Student: How can one small protein grip a surface that is greasy at one end and crowded with charge at the other? The target is the dienelactone hydrolase domain-containing protein from Bacteria. Part of the site is a helix lined with leucine, phenylalanine and threonine; the rest is strands and loops carrying lysine, arginine, aspartate, histidine and tryptophan. The binder is an 80-residue bundle of four helices.

The target's sequence is: MFKLGILFLTTLCYLSSGALSRAADPDFRSIKADLKVPPLVEENIGPGIRTKIRSAQYQNEIYHVLYLPKDWKPHKKFPVIVEYSGNGPYHDRNGDISTGLVEGSKLGYGLSGGVGYIWLCLPYLNSKGTENVRKWWGDAPNYDPIPTVEYCKRTVKSVCHKFGGDQERIILCGFSRGAIACNFIGLYDDEISKLWAGFIPYSHYDGVKKWVYPGSDRVSAIKRMSRLAGRPQLILSESFKSNQLTKKYIKSSAGNGQFTFMETGFRNHNDEWVLRPSHTRKAARSWLEKIVSVP

The starting binder's sequence is: SKEFYELLEEFEDLWEMFEKGDGDDAVFQRRLAKFMRRFMRFMERNMSPDQRRRMMRIFERFASTGDLEEFLDQLMRLLR

Predicted structure:
Amino acid sequence: MFKLGILFLTTLCYLSSGALSRAADPDFRSIKADLKVPPLVEENIGPGIRTKIRSAQYQNEIYHVLYLPKDWKPHKKFPVIVEYSGNGPYHDRNGDISTGLVEGSKLGYGLSGGVGYIWLCLPYLNSKGTENVRKWWGDAPNYDPIPTVEYCKRTVKSVCHKFGGDQERIILCGFSRGAIACNFIGLYDDEISKLWAGFIPYSHYDGVKKWVYPGSDRVSAIKRMSRLAGRPQLILSESFKSNQLTKKYIKSSAGNGQFTFMETGFRNHNDEWVLRPSHTRKAARSWLEKIVSVP
Amino acid sequence: SKEFYELLEEFEDLWEMFEKGDGDDAVFQRRLAKFMRRFMRFMERNMSPDQRRRMMRIFERFASTGDLEEFLDQLMRLLR
């Protein structure tokens, strides 16, 4: 007991003394926000409205969030940004918060500016498929991703049918866990992998690190990446070192895609930076517009 | 067990904070202390003396290598 606790502290202290980093980049709070994510409502769906939607097939404990752009009109086709959230609860030294809830997502709203894109934020489900989960998917100890994958397939198809989502212009994005989900969920099987025109993983990449859930290993991740089929990915991070590790991983795995790397320019591990003007937000928006303009 | 995987999830979070340079932050230190107490209690309730010795060797190896992937693999095998 006493000796084990001492060894733990010694191990972490040793690693801490050797792993100091210097924060060269500013906090995004140094820039005033020019966007605010719309409030979440439950009653109606319409242009510029962000709505919490419970599936009629599922119990009230499963929900997703749909935002129709301010310029939305019936019978008009729109590109779709599909987003997965990060893990939570999480709080860091900058005062940044990640709840792990689907409504905590911000990346797709900042990338679109609330205009011209349907924005669909999807949940991760527990292994039984009965409720949303805040950390990983399929909840411990099973981590079964199948309910999450199947919910995604059905909901994306439904949004395209009901609200004019363009099946040929769907972009999958996510922060942290959601960045991993771009490949782990988005390329999980042959059917789901065909939904996407491009991907924006922010601040992690499937296969770079091993995690507690089954299939996080490099061999499994390379199998998923084989379904990318030459499509483009914009890989964002607050960390140049993290992007370099992802570059090494992709190169060694012979990944078949069009990979673009950008650093956010902010120290924060948090997607609120997209609600503020920055060179990287402008560049990410330009990348996104190129992808959805290609027939 | 479910509790073991939840402890591993907390360790993943602490390690991510540590890699970002949060090792001297008050939030990190409080979460680390809480994790250490939970993990020691878990070991007292759920692990044989042999399993505790193997756990110690896994941590000693991680301290010398910094190989998180190997560390998680060894921990998961230990309590399967």

Tutor: The greasy end needs side chains that fill space, and the charged end needs partners of the right sign and shape. Keep in mind that the structures here are computed, and so is every change in binding, which comes from a model scoring predicted interfaces; nothing has been measured.

Student: Start with helix 1 of the binder. What does the mutation Y5E do?

Tutor: In the starting design, binder Y5 lies against target P141, Y143 and V212, a mostly nonpolar pocket beside the tryptophans. With glutamate there, the design is predicted to destabilize the complex severely, so the start remains the current lead. The model no longer settles on a placement for E5. A likely reason is that a short, charged side chain cannot replace a broad aromatic ring against nonpolar neighbours.

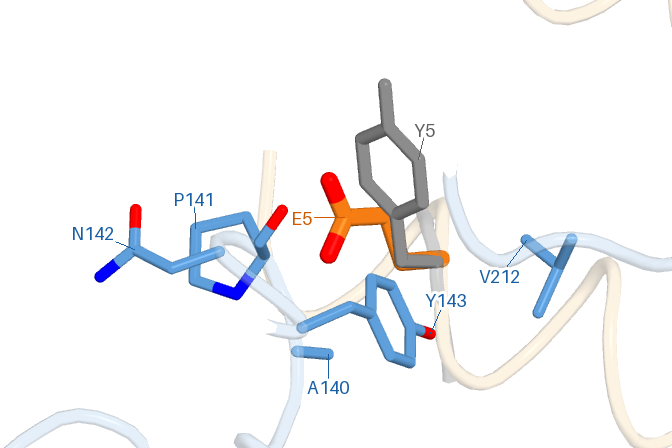
Y5E laid onto the earlier design's pose, with the old side chain gray, the new one orange and target residues A140, P141, N142, Y143 and V212 blue. Dashes in these pictures mark polar contacts in a single prediction; the text follows the consensus of the predictions, so the two can differ.

Student: Next is K20H, at the end of helix 1. What was the lysine doing?

Tutor: Its backbone hydrogen-bonds to target S21, and its side chain rests on H269. The histidine design scores above the start and becomes the current lead. H20's side chain now hydrogen-bonds to Y90 and E238 and lies against D92 and H269, while its backbone pairs with that of R93. The gain has a price, since binder D22 loses its salt bridge with R93. My inference is that a flat ring with polar atoms suits this mixed pocket of aromatic and acidic residues better than a flexible lysine.

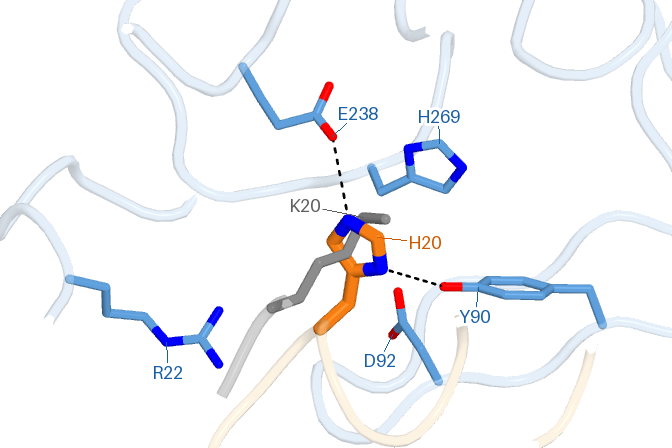
K20H, with target residues R22, Y90, D92, E238 and H269.

Student: The next design changes four residues at once: V27I, L32A and M36L in helix 2, and L68Q in helix 4.

Tutor: In the current lead, V27 touches target H91. L32 covers F8, L9 and L12, M36 covers L4, G5 and F8, and L68 only grazes K210.

Student: So L32A gives up a lot of greasy surface. Does that sink it?

Tutor: No, this design is predicted to bind more tightly than the lead and replaces it. A32 keeps only a marginal contact with L12, L36 now meets G5, F8 and L9, I27 still touches H91, and Q68 sits loosely by K209 and K210. Binder F18 also picks up L15. Perhaps the helices pack more comfortably with less bulk at 32, but the four mutations came together, so none can be given the credit.

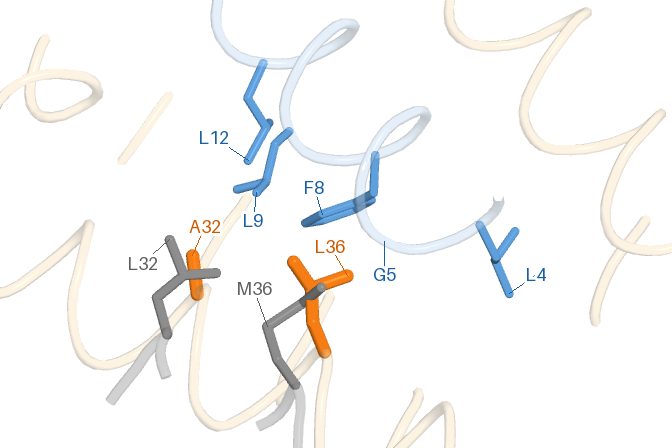
L32A and M36L, with target residues L4, G5, F8, L9 and L12.

Student: Now E16W, in the middle of helix 1. What does E16 hold?

Tutor: It hydrogen-bonds to target H204 and forms a salt bridge with K209.

Student: A tryptophan could stack on the histidines, though.

Tutor: It does, and yet the modelled interaction gets weaker, so the lead stays. W16 lies against Y90, H204 and H269, but the link to K209 is gone, and H20 no longer rests on H269. The likely reason is that aromatic surface doesn't repay the lost charge pairing.

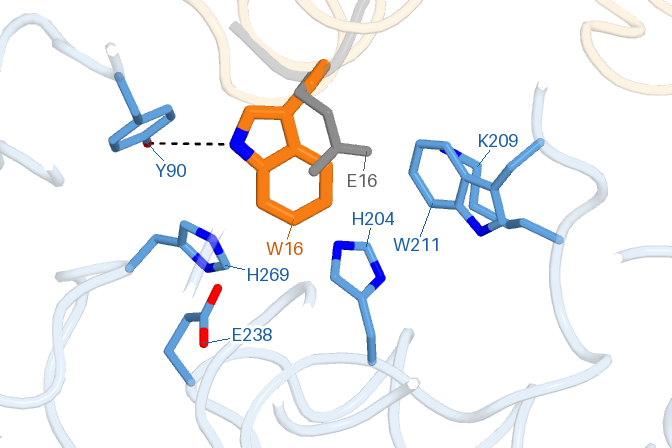
E16W, with target residues Y90, H204, K209, W211, E238 and H269.

Student: Over at the greasy end, M56W in helix 3 puts another tryptophan where a methionine touches target L4.

Tutor: That one is predicted to leave binding essentially unchanged, and the current lead is kept. W56 reaches M1 as well as L4, but binder F35 loses F8 and E44 loses M1. The extra contact and the lost ones plausibly cancel out.

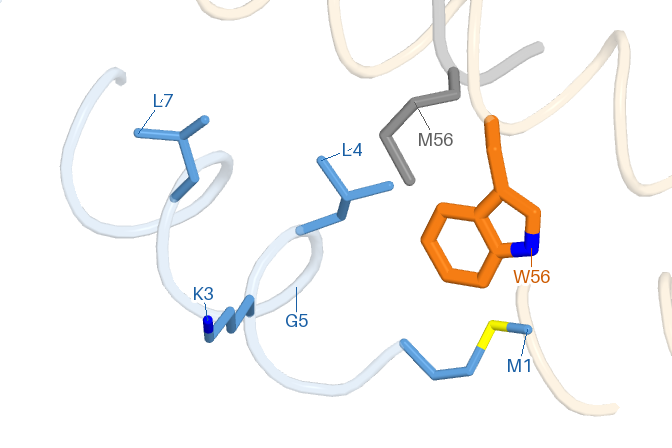
M56W, with target residues M1, K3, L4, G5 and L7.

Student: Then comes a triple: F11R and E12K in helix 1, with F39L in helix 2.

Tutor: F11 covers target F8. E12 is busier: its side chain hydrogen-bonds to W136 and to the backbone of V212, and it lies along W211 and V212. F39 has no steady contact with the target. The triple is predicted to bind far more weakly, and the lead stands. The model finds no reliable position for any of the three new side chains. Swapping a greasy ring for a charge beside F8, and reversing the charge at 12, are both plausible causes, but this design cannot separate them.

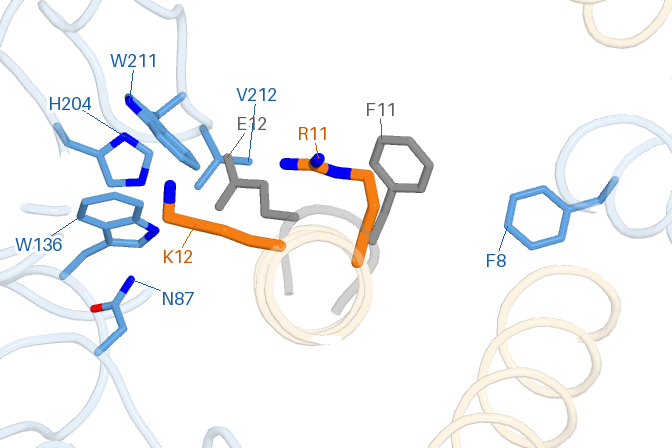
F11R and E12K laid onto the earlier design's pose, with target residues F8, N87, W136, H204, W211 and V212.

Student: What if position 12 turns greasy instead? The next design has E12F and E16M in helix 1, plus F59V in helix 3.

Tutor: E12 and E16 make the polar contacts we've described, and F59 fills space against L4, L7 and F8. This design scores far below the current lead, which carries on. F12 still covers W211 and V212 but has lost both hydrogen bonds. M16 touches Y90 and H269 in place of H204 and K209, and V59 keeps only F8. Binder Q68 and L72 gain contacts around K210 and W211, without rescuing the score. Lost polar pairing probably matters, though the share of each mutation is unknown.

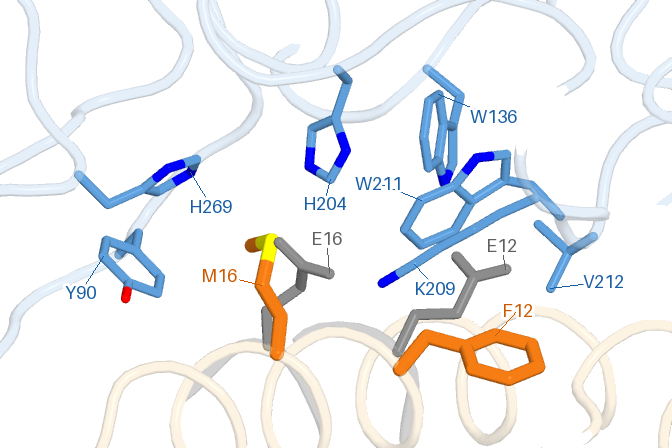
E12F and E16M, with target residues Y90, W136, H204, K209, W211, V212 and H269.

Student: F62V is a single trim in helix 3. The phenylalanine sits on target T11 and L15.

Tutor: With valine, the complex is predicted to be less stable, and the lead is unchanged. V62 still meets T11 but no longer reaches L15. The smaller side chain likely leaves part of the greasy helix uncovered.

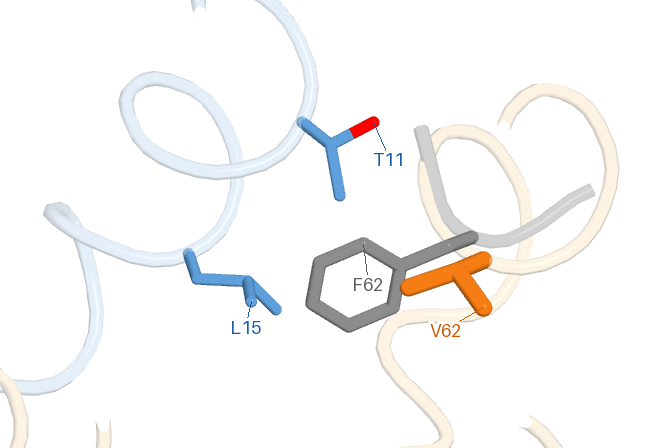
F62V, with target residues T11 and L15.

Student: Back to position 16, with E16R. The glutamate still pairs with H204 and K209, and arginine is long and polar too.

Tutor: Polar, but of the opposite sign. This design is predicted to destabilize the complex strongly, and the lead remains. R16 lies against Y90 and H269, the whole pose shifts, and H20 loses its hydrogen bond to E238. Placing a positive charge near K209 is the likely problem, as it removes an attraction and may add a repulsion.

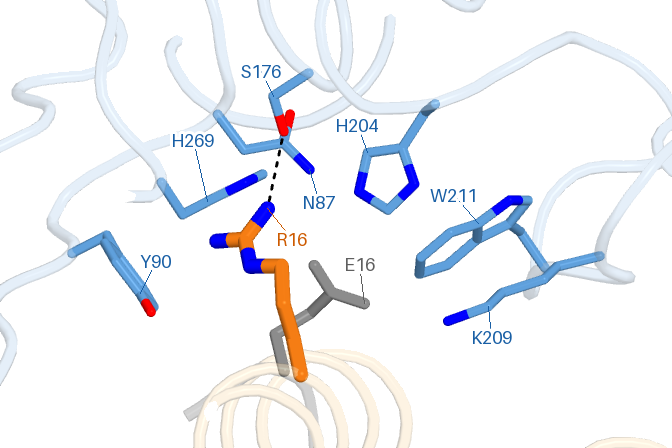
E16R, with target residues N87, Y90, S176, H204, K209, W211 and H269.

Student: Another group of four: E10L and H20Y in helix 1, E44Q in helix 2 and E60L in helix 3.

Tutor: E10 has no steady target contact. H20 hydrogen-bonds to E238 and H269 and lies against R22 and H269. E44 touches M1, and E60 touches L7. Together the four score below the current lead, so it stays. Y20 keeps contact with E238 and H269 but makes no hydrogen bond, Q44 hardly meets M1, L60 still covers L7, and L10 touches nothing steadily. Binder D24 also loses a salt bridge with R93. The missing hydrogen bonds at 20 may contribute, but the mutations aren't separated.

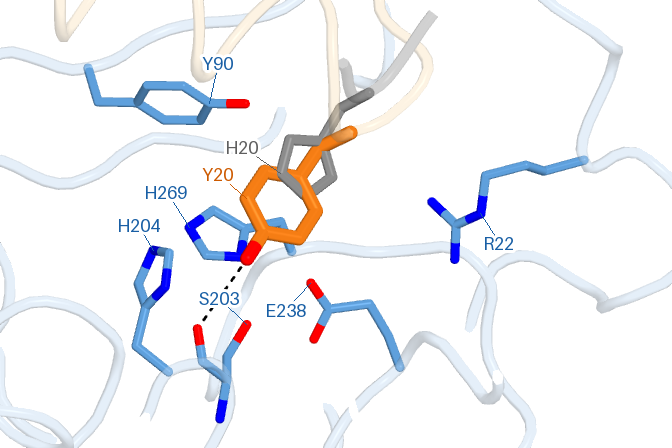
H20Y, with target residues R22, Y90, S203, H204, E238 and H269.

Student: K2F is at the start of helix 1, where the lysine lies along A140 and P141. Would a greasy ring do better on those?

Tutor: It is predicted to bind more weakly, and the lead is kept. F2 finds no steady contact at all, although Y5 picks up A140. The ring probably gives up the lysine's contacts without finding its own place.

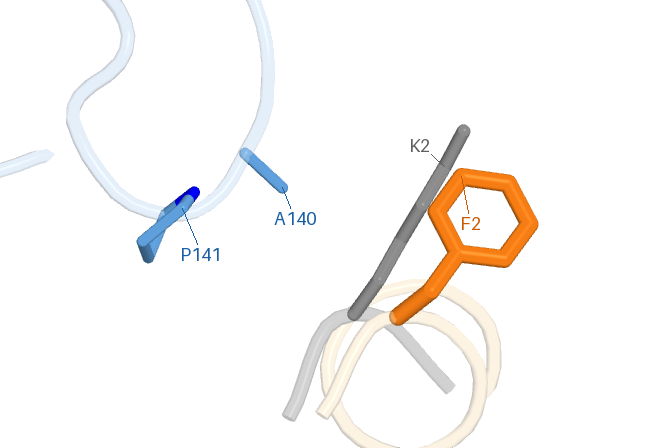
K2F, with target residues A140 and P141.

Student: And M17L, further along that helix? The methionine touches target Y90.

Tutor: This time the modelled interaction gets stronger, and M17L joins the current lead. L17 meets both Y90 and D92. Elsewhere, D13 gains a hydrogen bond to N87 and F62 gains F8, while G21 loses its backbone hydrogen bond to R93. Leucine's more compact shape may simply fit better, but these mixed changes explain the gain only in part.

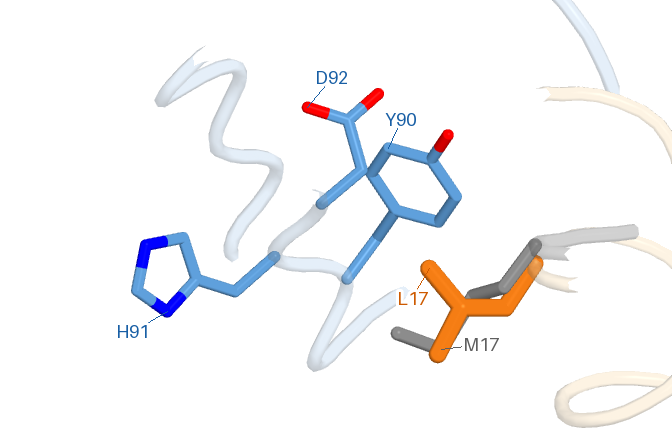
M17L, with target residues Y90, H91 and D92.

Student: Then L8F, also in helix 1. L8 sits on V212.

Tutor: The phenylalanine design is predicted to be weaker than the lead, which holds. F8 of the binder still sits on V212, so the direct contact hardly explains the result. Binder F62 loses the target's F8, though, and M76 loses V212, so the bulkier ring may be disturbing its surroundings.

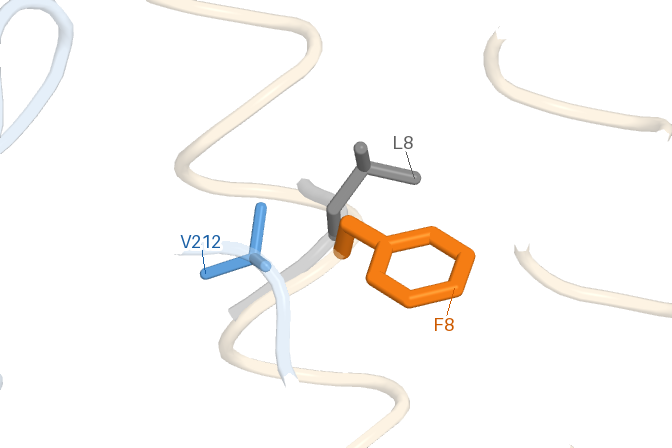
L8F, with target residue V212.

Student: The next design combines F59W in helix 3 with E69N and Q74E in helix 4.

Tutor: F59 covers L4 and F8, E69 only brushes V208, K209 and K210, and Q74 has no steady contact. The combination is predicted to stabilize the complex and becomes the current lead. W59 spans L4, L7 and F8. N69's side chain hydrogen-bonds to the backbones of V208 and K210 and lies against K209 and K210, while E74 still touches nothing steadily. E16 also gains H269, though K2 loses A140 and P141. A larger ring on the greasy helix and an amide facing exposed backbone both make sense, but their shares are unknown.

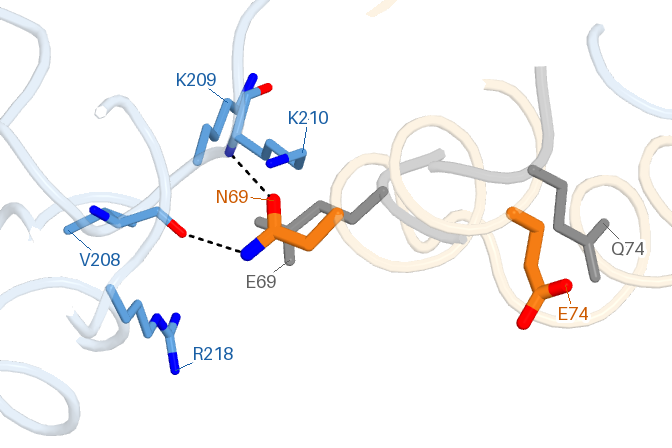
E69N and Q74E, with target residues V208, K209, K210 and R218.

Student: So which design comes out on top?

Tutor: That one, carrying K20H, V27I, L32A, M36L, L68Q, M17L, F59W, E69N and Q74E. It is predicted to bind far more tightly than the start, with a confident modelled interface.

The final binder's sequence is: SKEFYELLEEFEDLWELFEHGDGDDAIFQRRAAKFLRRFMRFMERNMSPDQRRRMMRIWERFASTGDQNEFLDELMRLLR

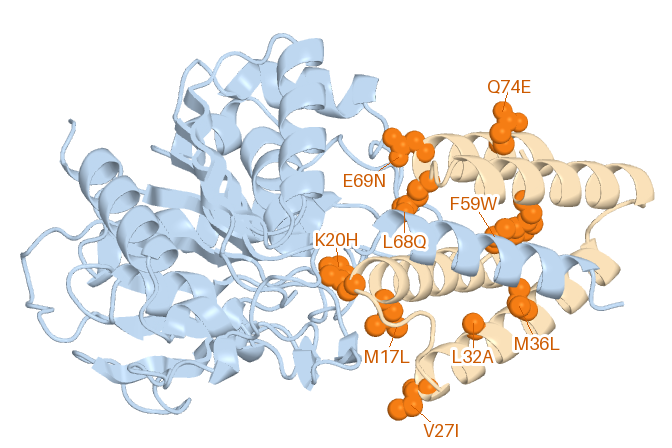
The whole final complex, with the target pale blue, the binder pale orange and the side chains that differ from the start shown as orange spheres.

Student: What does this target want from a binder, then?

Tutor: On the greasy helix, the predictions favor large nonpolar side chains. Position 62 wants phenylalanine rather than valine, and 59 seems to want a big aromatic, though its mutations always had company. Position 56 accepts methionine or tryptophan. More bulk isn't always better: L32A sits in an improved group, and L8F weakens the prediction.

At the charged end, keep the acid at 16. Tryptophan and arginine both lose there, and methionine loses in a group. In the final model E16 hydrogen-bonds to H204 and H269, while E19 pairs with K209 and D73 with K210. Glutamate at 12 looks valuable for W136 and the V212 backbone, though both of its replacements were tested in groups.

Between the two ends, the predictions favor tyrosine over glutamate at 5, histidine over lysine at 20 and leucine over methionine at 17. Asparagine at 69 is promising but not isolated. What to avoid is a charge in the nonpolar pocket at 5, a positive charge facing the target's lysines, and a greasy swap that gives up a polar partner.